The surface covered by this nanobody was a stretch of helix and loop on a transcriptional regulator with an XRE-family helix-turn-helix domain. It offered two tryptophans and several aliphatic side chains, with polar groups between them. All structures and binding effects described here were computed, and no binder was made or measured.

Target sequence: MTPLGERIRELRRERGVSQKDMAASIGVSAAYLSALEHGHRGVPTWAMIQKIIGYFNVIWDDAEELQKLAEGSHPRVVVDTAGLSAAATELANLMAEAIDELNDAELSALNAQVREAIARKKRR

Starting nanobody: EVQLVESGGGLVQAGESLRLSCAASGSIGSYLFMGWYRQPPGKQREGVAAITNNGYRGYAESVKGRFAISKANAKNTVYLQMNSLRPEDTAVYYCKVLDQGGSYWGQGTQVTVSS

Predicted complex (target, then binder):
Amino acid sequence: MTPLGERIRELRRERGVSQKDMAASIGVSAAYLSALEHGHRGVPTWAMIQKIIGYFNVIWDDAEELQKLAEGSHPRVVVDTAGLSAAATELANLMAEAIDELNDAELSALNAQVREAIARKKRR
Amino acid sequence: EVQLVESGGGLVQAGESLRLSCAASGSIGSYLFMGWYRQPPGKQREGVAAITNNGYRGYAESVKGRFAISKANAKNTVYLQMNSLRPEDTAVYYCKVLDQGGSYWGQGTQVTVSS
């Protein structure tokens, strides 16, 4: 399950549009759109993100939310721990080494822990 | 990196018109929307008008029928035509682009409408 896929599904349902009709409009198969909404597809290209967002005619807050969700879906990231603690460096290297060996359930649990830690810092 | 250059603000009387322009540097069709926000004195910044990559135009309810957003072909330049201006339209108007890298803002241009 991806946050982007969930948000796309919510937007589609709010407008009363079937997956089939939306898929036809943006030029993808219904199977692709279903898989994307349920988090079974990889990260869409930015061009595809633009087609999806343009289909919904969203601006302002809704568009910003989708941009942020798409940004978090970049397939290649660099974590520079120079000047950070030894624990930060260890975590980054463990993730780089192990990320393709973890299953989706394990990855989701780790993501949840990171998100909760971030949320606690912002409440201060 | 996107830089935004705004022009067209000024002082006018109620009922008159102004046209704002915003040119985006490096303008390629990778954005989600371009548009205008405004910040009235003592109030929060609010959306005014936006145009999406595919040409959809959205407006704040308070300006529908009076303001029109447009985009120049082959350029990432947007215009805001402001007709029938009212004192409550007085604000700093900001151009914004939302693209893959996030939000980019202009420096703002003052629009003042006297009664």
């Amino acid at each position: 399950m991806t946050p982007l896929g969930e948000r796309i599904r919510e937007l589609r349902r709010e407008r009363g549009v079937s997956q089939k009709d939306m898929a036809a409009s943006i030029g993808v198969s219904a199977a692709y759109l279903s898989a994307l909404e349920h988090g079974h597809r990889g990260v869409p290209t930015w061009a595809m993100i633009q087609k999806i967002i343009g289909y919904f005619n969203v601006i302002w807050d809704d568009a910003e939310e989708l941009q942020k969700l798409a940004e978090g879906s970049h397939p290649r990231v660099v974590v520079d721990t120079a000047g950070l603690s030894a624990a930060a460096t260890e975590l980054a290297n463990l993730m780089a080494e192990a990320i393709d060996e973890l299953n989706d359930a394990e990855l989701s649990a780790l993501n949840a822990q990171v998100r909760e830690a971030i949320a606690r810092k912002k409440r201060r | 990196e996107v830089q935004l250059v705004e022009s067209g603000g000024g002082l006018v009387q109620a009922g008159e018109s102004l046209r704002l322009s915003c040119a985006a540097s490096g303008s390629i069709g990778s954005y989600l929307f371009m548009g205008w926000y405004r910040q009235p004195p003592g109030k929060q910044r609010e959306g005014v008008a936006a145009i999406t990559n595919n040409g959809y135009r959205g407006y704040a309810e308070s300006v529908k029928g009076r303001f029109a957003i447009s985009k120049a072909n082959a350029k990432n330049t947007v215009y805001l035509q402001m007709n029938s201006l009212r004192p409550e339209d007085t604000a700093v108007y900001y151009c914004k682009v939302l693209d893959q890298g996030g939000s980019y803002w202009g420096q703002g241009t003052q629009v003042t409408v006297s009664s």

Residues are numbered sequentially along each chain, without an antibody numbering scheme. At the outset, the binder's CDR1 lay against the target's W46 and Q50, CDR2 followed G54 into the loop carrying N57 and I59, and CDR3 met A63, E64 and Q67. The binder's framework Y37 rested on target W60, and its K96 formed a salt bridge with target E64. Each mutant was built on and compared with the working design, the best so far, initially the starting nanobody.

The first mutant was S30P + Y56Q. Binder S30 had hydrogen-bonded through its backbone to target W46, and Y56 had leaned on target N57. Predicted binding was reduced, and no reliable complex emerged. Proline's restricted backbone or the missing aromatic ring could have been responsible.

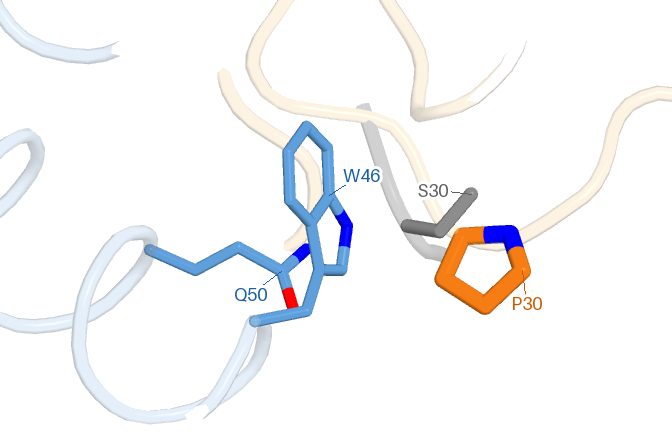
S30P near target W46 and Q50, with the old side chain gray, the new one orange and target residues blue. Here and below, any dashes link polar atoms that lie close in one sampled model; the discussion ignores those that don't recur across predictions.

F33R + N54T replaced a CDR1 ring lying on target I59, W60 and A63, and a CDR2 asparagine bonded to the backbone of target G54. This mutant was far inferior by the score and could not be placed with confidence. A charged arginine probably suited that nonpolar patch badly, although the shorter threonine may also have missed the hydrogen bond.

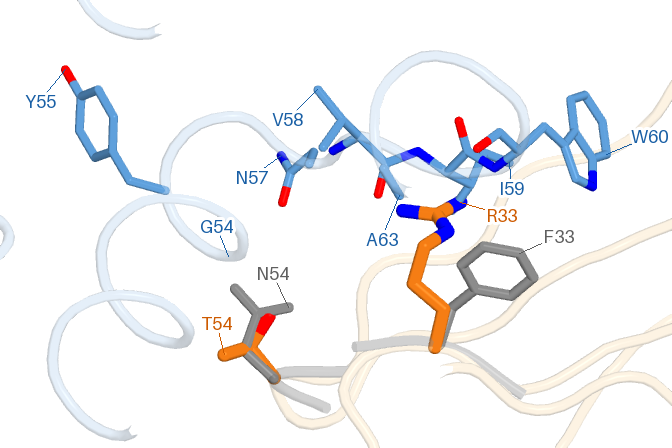
F33R + N54T, laid onto the earlier design's pose, beside target G54, I59, W60 and A63.

L98Q changed a CDR3 leucine nestled against target A63, E64 and Q67. Predicted binding was essentially unchanged, so the edit was not kept. Glutamine stayed against E64 and hydrogen-bonded to Q67 but left A63, while the binder's backbone bond to Q67 shifted from Q100 to D99. The polar gain apparently balanced the lost packing.

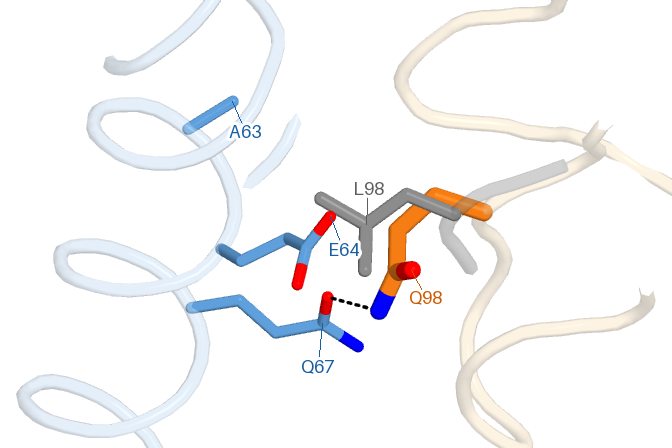
L98Q beside target A63, E64 and Q67.

N53F + L98Q combined that substitution with one at a CDR2 asparagine that only grazed target Q50. The pair was predicted to bind better and became the working design. Binder F53 lay across target Q50 and G54, and Q98 behaved as before. Since L98Q alone had been neutral, the gain probably came from the ring: glycine leaves a helix surface open for a flat side chain to cover.

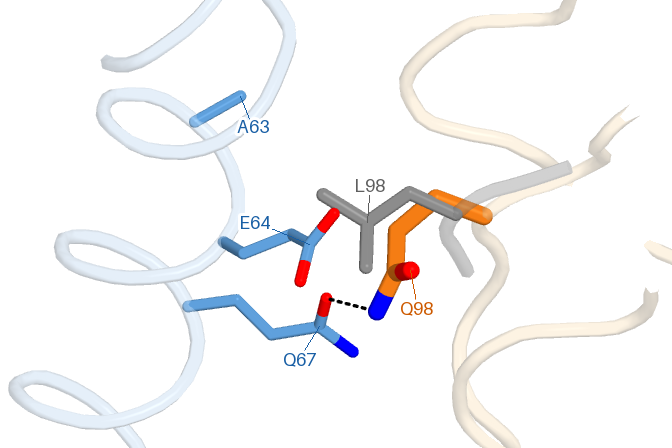
L98Q, from the N53F + L98Q mutant, with target A63, E64 and Q67.

G58D added a side chain in CDR2 where glycine had scarcely reached target I59 and W60. Predicted binding improved, and the edit was carried forward. The aspartate pressed against both residues and hydrogen-bonded to W60, plausibly through the indole NH, a natural partner for a carboxylate. Binder T52 also settled on target I59, S30 bonded to target Q50, and Q100 regained its bond to target Q67.

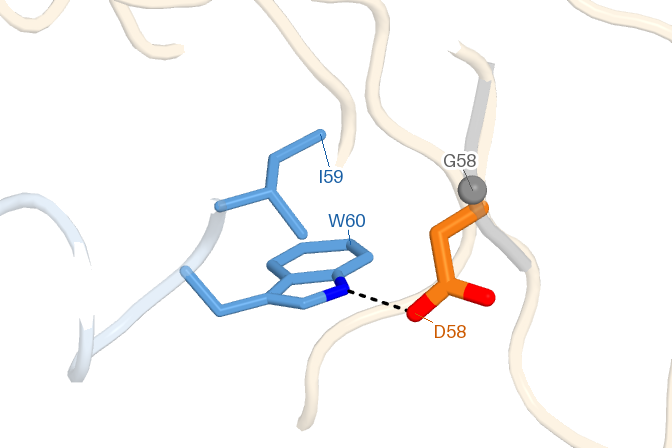
G58D next to target I59 and W60.

L32Y + F33L altered neighboring CDR1 residues. L32 had sat among target W46, Q50, I53 and Q67, while F33 covered target I59, W60, A63 and now E64. The mutant was much less likely to bind, by the model, and had no dependable pose. Tyrosine may have overfilled one space, or leucine underfilled the other.

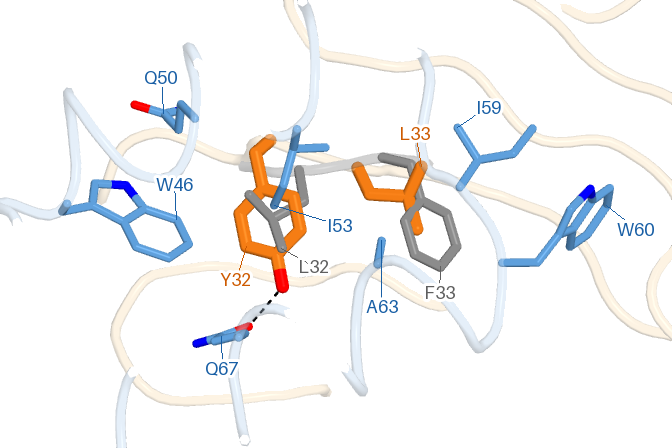
L32Y + F33L among target W46, Q50, I53, I59, W60, A63 and Q67.

Q100P changed a CDR3 residue that touched target W46 and made a backbone bond to target Q67. It came out about level by the score and was set aside. Proline kept the W46 contact without the bond; elsewhere, binder F53 reached target I53 and S30 released target Q50. The glutamine side chain thus seemed dispensable.

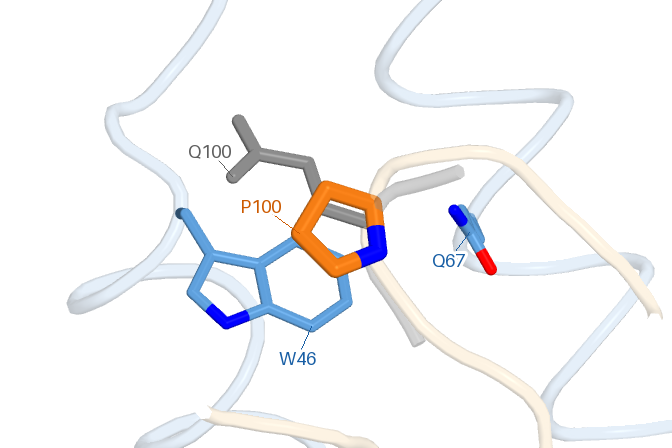
Q100P with target W46 and Q67.

In S30L + A50Q, the binder gave up a serine hydrogen-bonded to target W46 and Q50, and an alanine tucked against target I59 and W60. It was a far poorer predicted binder, with no trustworthy placement. Leucine has no hydroxyl to offer, and glutamine may have been too large for the alanine's space.

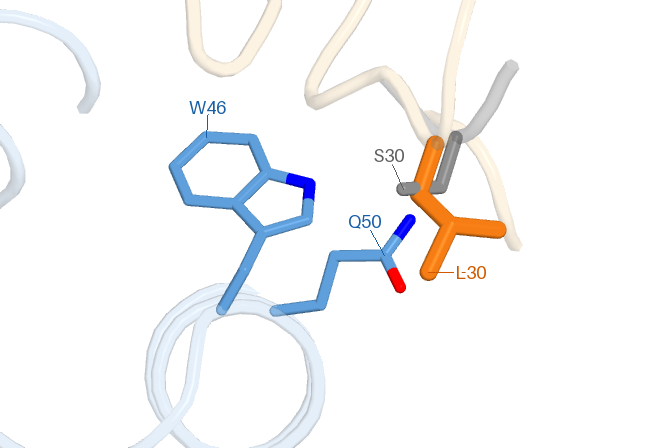
S30L beside target W46 and Q50.

Y31F + I51L made two conservative changes, at a CDR1 tyrosine whose backbone bonded to target Q50 and a CDR2 isoleucine that hardly met target I59. Predicted binding fell sharply, leaving the complex uncertain. The contacts did not explain this, though either side chain might have supported its loop's shape.

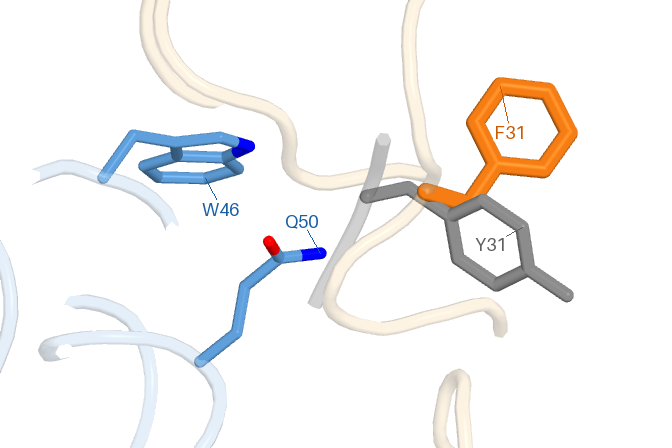
Y31F near target W46 and Q50.

F33M + N54Y exchanged the binder's ring on target I59, W60, A63 and E64, along with its asparagine bonded to the backbone of target G54. The mutant was predicted to bind much worse. Methionine held only I59 and W60, tyrosine lay on target Q50 without the G54 bond, and binder S30 lost its hydrogen bonds. Thinner packing and missing bonds could both have contributed.

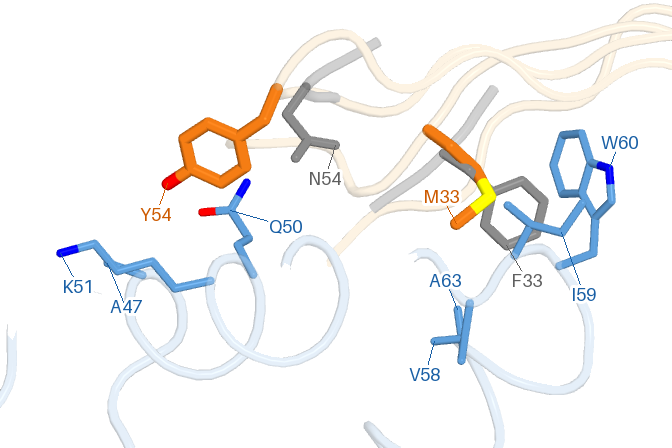
F33M + N54Y with target Q50, V58, I59, W60 and A63.

Y31F + F33M brought together two edits already seen, at the tyrosine with a backbone bond to target Q50 and the phenylalanine spanning target I59 to E64. It too was far inferior by the score. F31 made no lasting contact, and M33 again fell short of A63 and E64. That repeated shortfall suggested that a flexible chain could not replace the broad ring, but neither edit was tested alone.

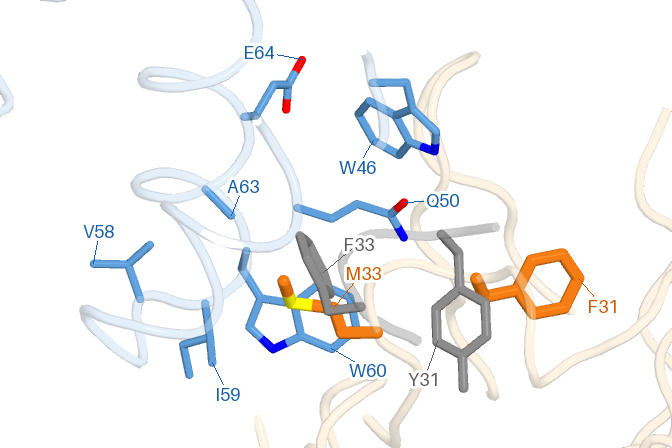
Y31F + F33M near target W46, Q50, I59, W60, A63 and E64.

S103D put a negative charge on a CDR3 position that just brushed target E64. Predicted binding was reduced. The aspartate found no steady partner, and the bonds from binder S30 to target Q50 and binder Q100 to target Q67 disappeared. Repulsion from E64 was a likely cause.

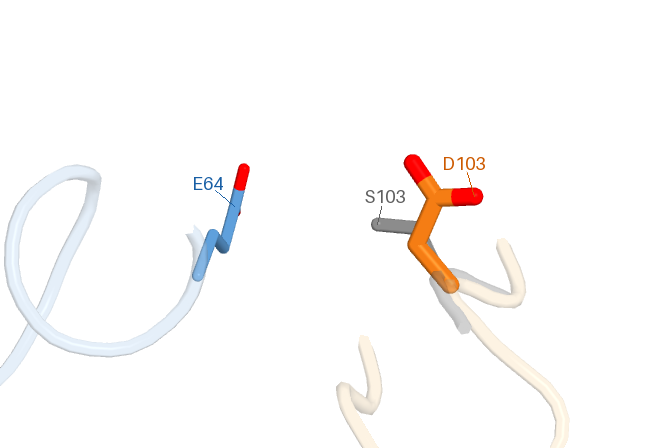
S103D and target E64.

F53D + D99P replaced the binder's ring over target Q50 and G54, and a CDR3 aspartate whose backbone bonded to target Q67. The result was a much poorer predicted binder. D53 made only glancing contact with Q50, whereas P99 preserved the backbone bond, although neighboring Q100 lost its own. Uncovering the helix seemed the likelier cause, with strain from proline also possible.

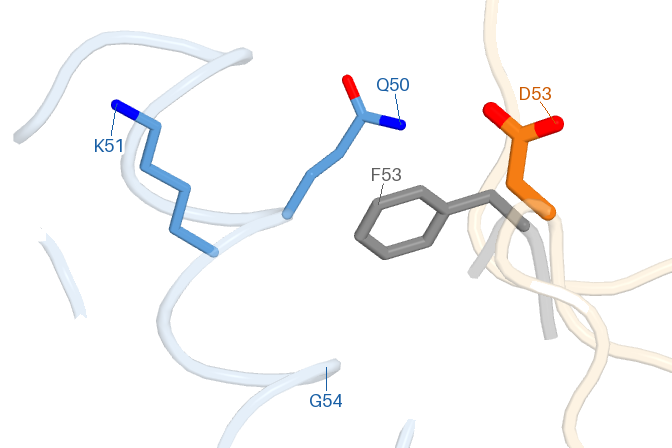
F53D beside target Q50, K51 and G54.

D99A + Q100P changed two CDR3 residues with backbone bonds to target Q67, the second of which also touched target W46. This mutant was more likely to bind, by the model, and became the working design. A99 kept its bond and P100 stayed on W46. Binder L32 reached target I49, F53 reached target I53, and G29 bonded to target Q50, while S30 retained only its backbone bond to W46. Q100P alone had been neutral, pointing to D99A or the combination; removing a charge near the acidic target helix may have helped.

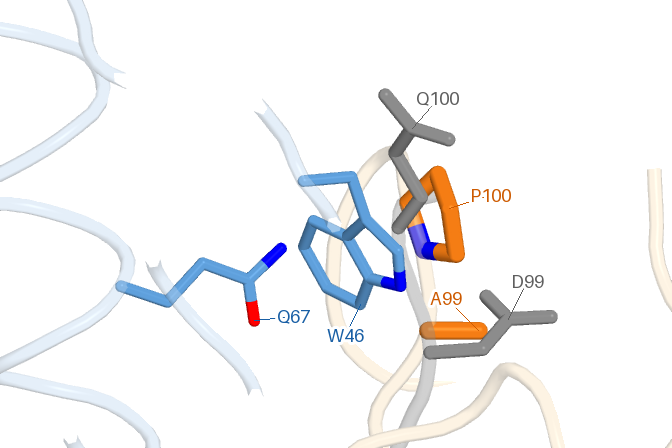
D99A + Q100P with target W46 and Q67.

Y56D + G101P edited a CDR2 tyrosine resting on target N57 and I59, and a CDR3 glycine at the fringe of target Q67 and E71. Predicted binding was greatly reduced, and no convincing pose was found. As with Y56Q, losing the ring may have mattered, but proline could equally have distorted CDR3.

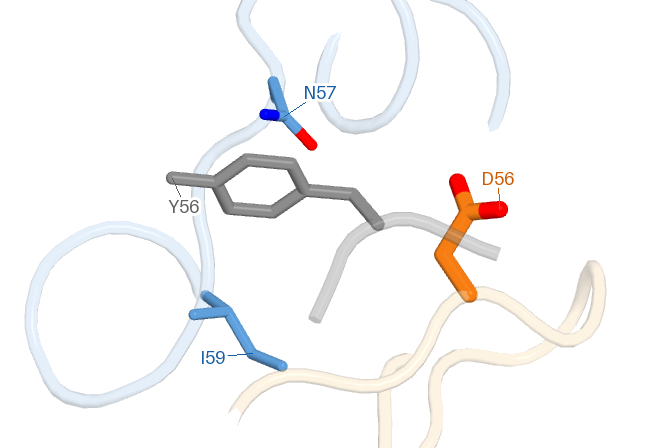
Y56D next to target N57 and I59.

S30G + L32P changed the binder's serine with a backbone bond to target W46, and its leucine enclosed by target W46, I49, Q50, I53 and Q67. The mutant was predicted to bind far worse and lacked a reliable placement. Proline probably could not fill the leucine's space, and either edit could have reshaped CDR1.

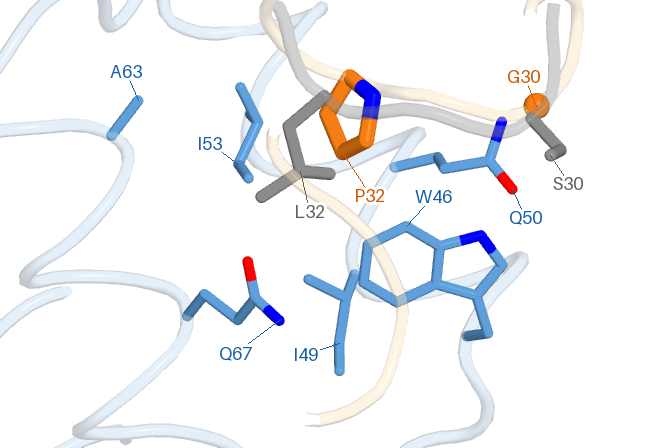
S30G + L32P among target W46, I49, Q50, I53, A63 and Q67.

S30D + T52R introduced charges at that same serine and at a CDR2 threonine touching target I59. It was markedly inferior by the score. D30 lay on W46 without the hydrogen bond, while R52 kept I59 and bonded to target N57 and the backbone of target V58. Binder G29, L32 and F53 lost their contacts with target Q50, I49 and I53, respectively. The added bonds apparently did not compensate for the looser fit on that helix.

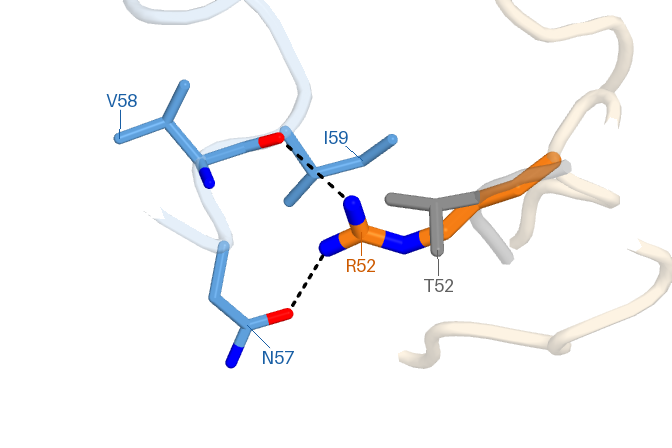
T52R with target N57, V58 and I59.

Q98L + P100Q restored two original residues, replacing the glutamine that touched target E64 and bonded to Q67, and the proline on target W46. Predicted binding declined. L98 lay against target A63 and E64 without the Q67 bond, Q100 still touched W46, and binder G29 released target Q50. The forward edits had each been neutral alone, so their value may have depended on the surrounding residues.

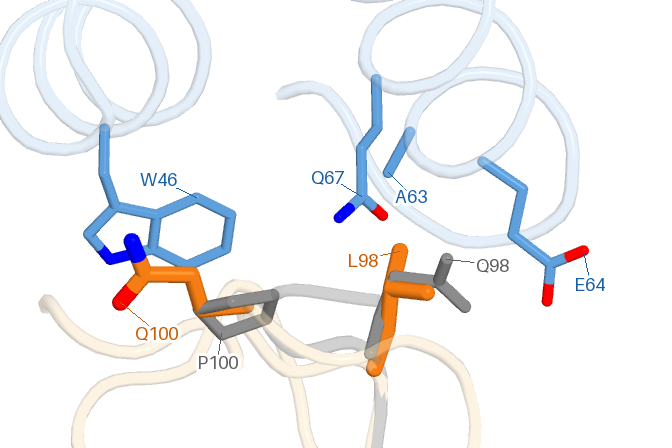
Q98L + P100Q near target W46, A63, E64 and Q67.

F53S + D58G removed the binder's ring on target Q50, I53 and G54, and its aspartate that touched target I59 and bonded to W60. The mutant was far less likely to bind, by the model. Serine made a hydrogen bond to Q50 but gave up the packing, and glycine hardly reached the loop. Both losses probably counted, given the earlier gains at these positions.

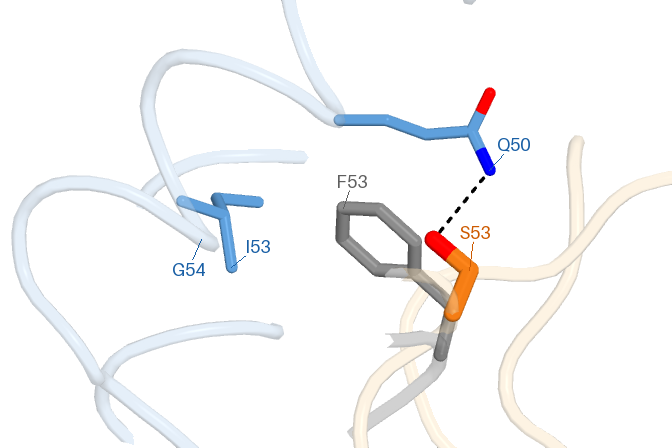
F53S beside target Q50, I53 and G54.

The best design overall carried N53F + G58D + L98Q + D99A + Q100P. It was predicted to bind far better than the starting nanobody, and its interface was modelled with confidence.

Final nanobody: EVQLVESGGGLVQAGESLRLSCAASGSIGSYLFMGWYRQPPGKQREGVAAITFNGYRDYAESVKGRFAISKANAKNTVYLQMNSLRPEDTAVYYCKVQAPGGSYWGQGTQVTVSS

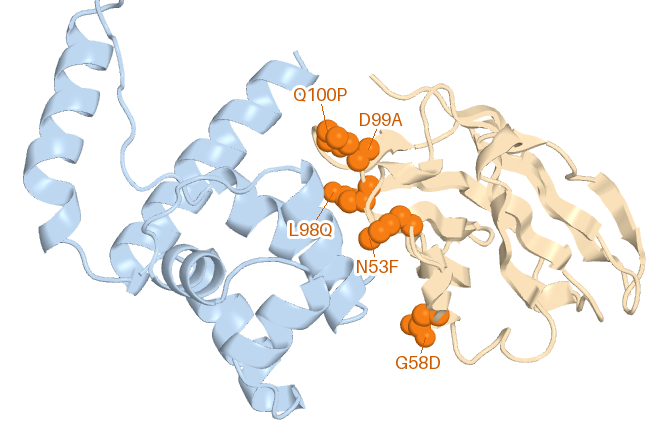
The whole final complex, with the target pale blue, the binder pale orange and side chains that differ from the start as orange spheres.

The predictions favored a binder with leucine at 32 among target W46, I49 and I53, and phenylalanine at 33 across target I59, W60 and A63. In CDR2, they favored an aromatic ring at 53 over target Q50 and G54, and an aspartate at 58 to hydrogen-bond with target W60. CDR3 did best with glutamine at 98 bonding to target Q67, alanine at 99 and proline at 100 against target W46. Binder Y37 on target W60 and K96 paired with target E64 persisted but were never varied.

The predictions argued against negative charge beside target E64, small polar residues at binder position 53, and trading close packing for extra hydrogen bonds. They also favored leaving binder S30, Y31, L32, F33, A50, T52, N54 and Y56 intact, although these were changed only in paired edits, so their individual importance remained uncertain.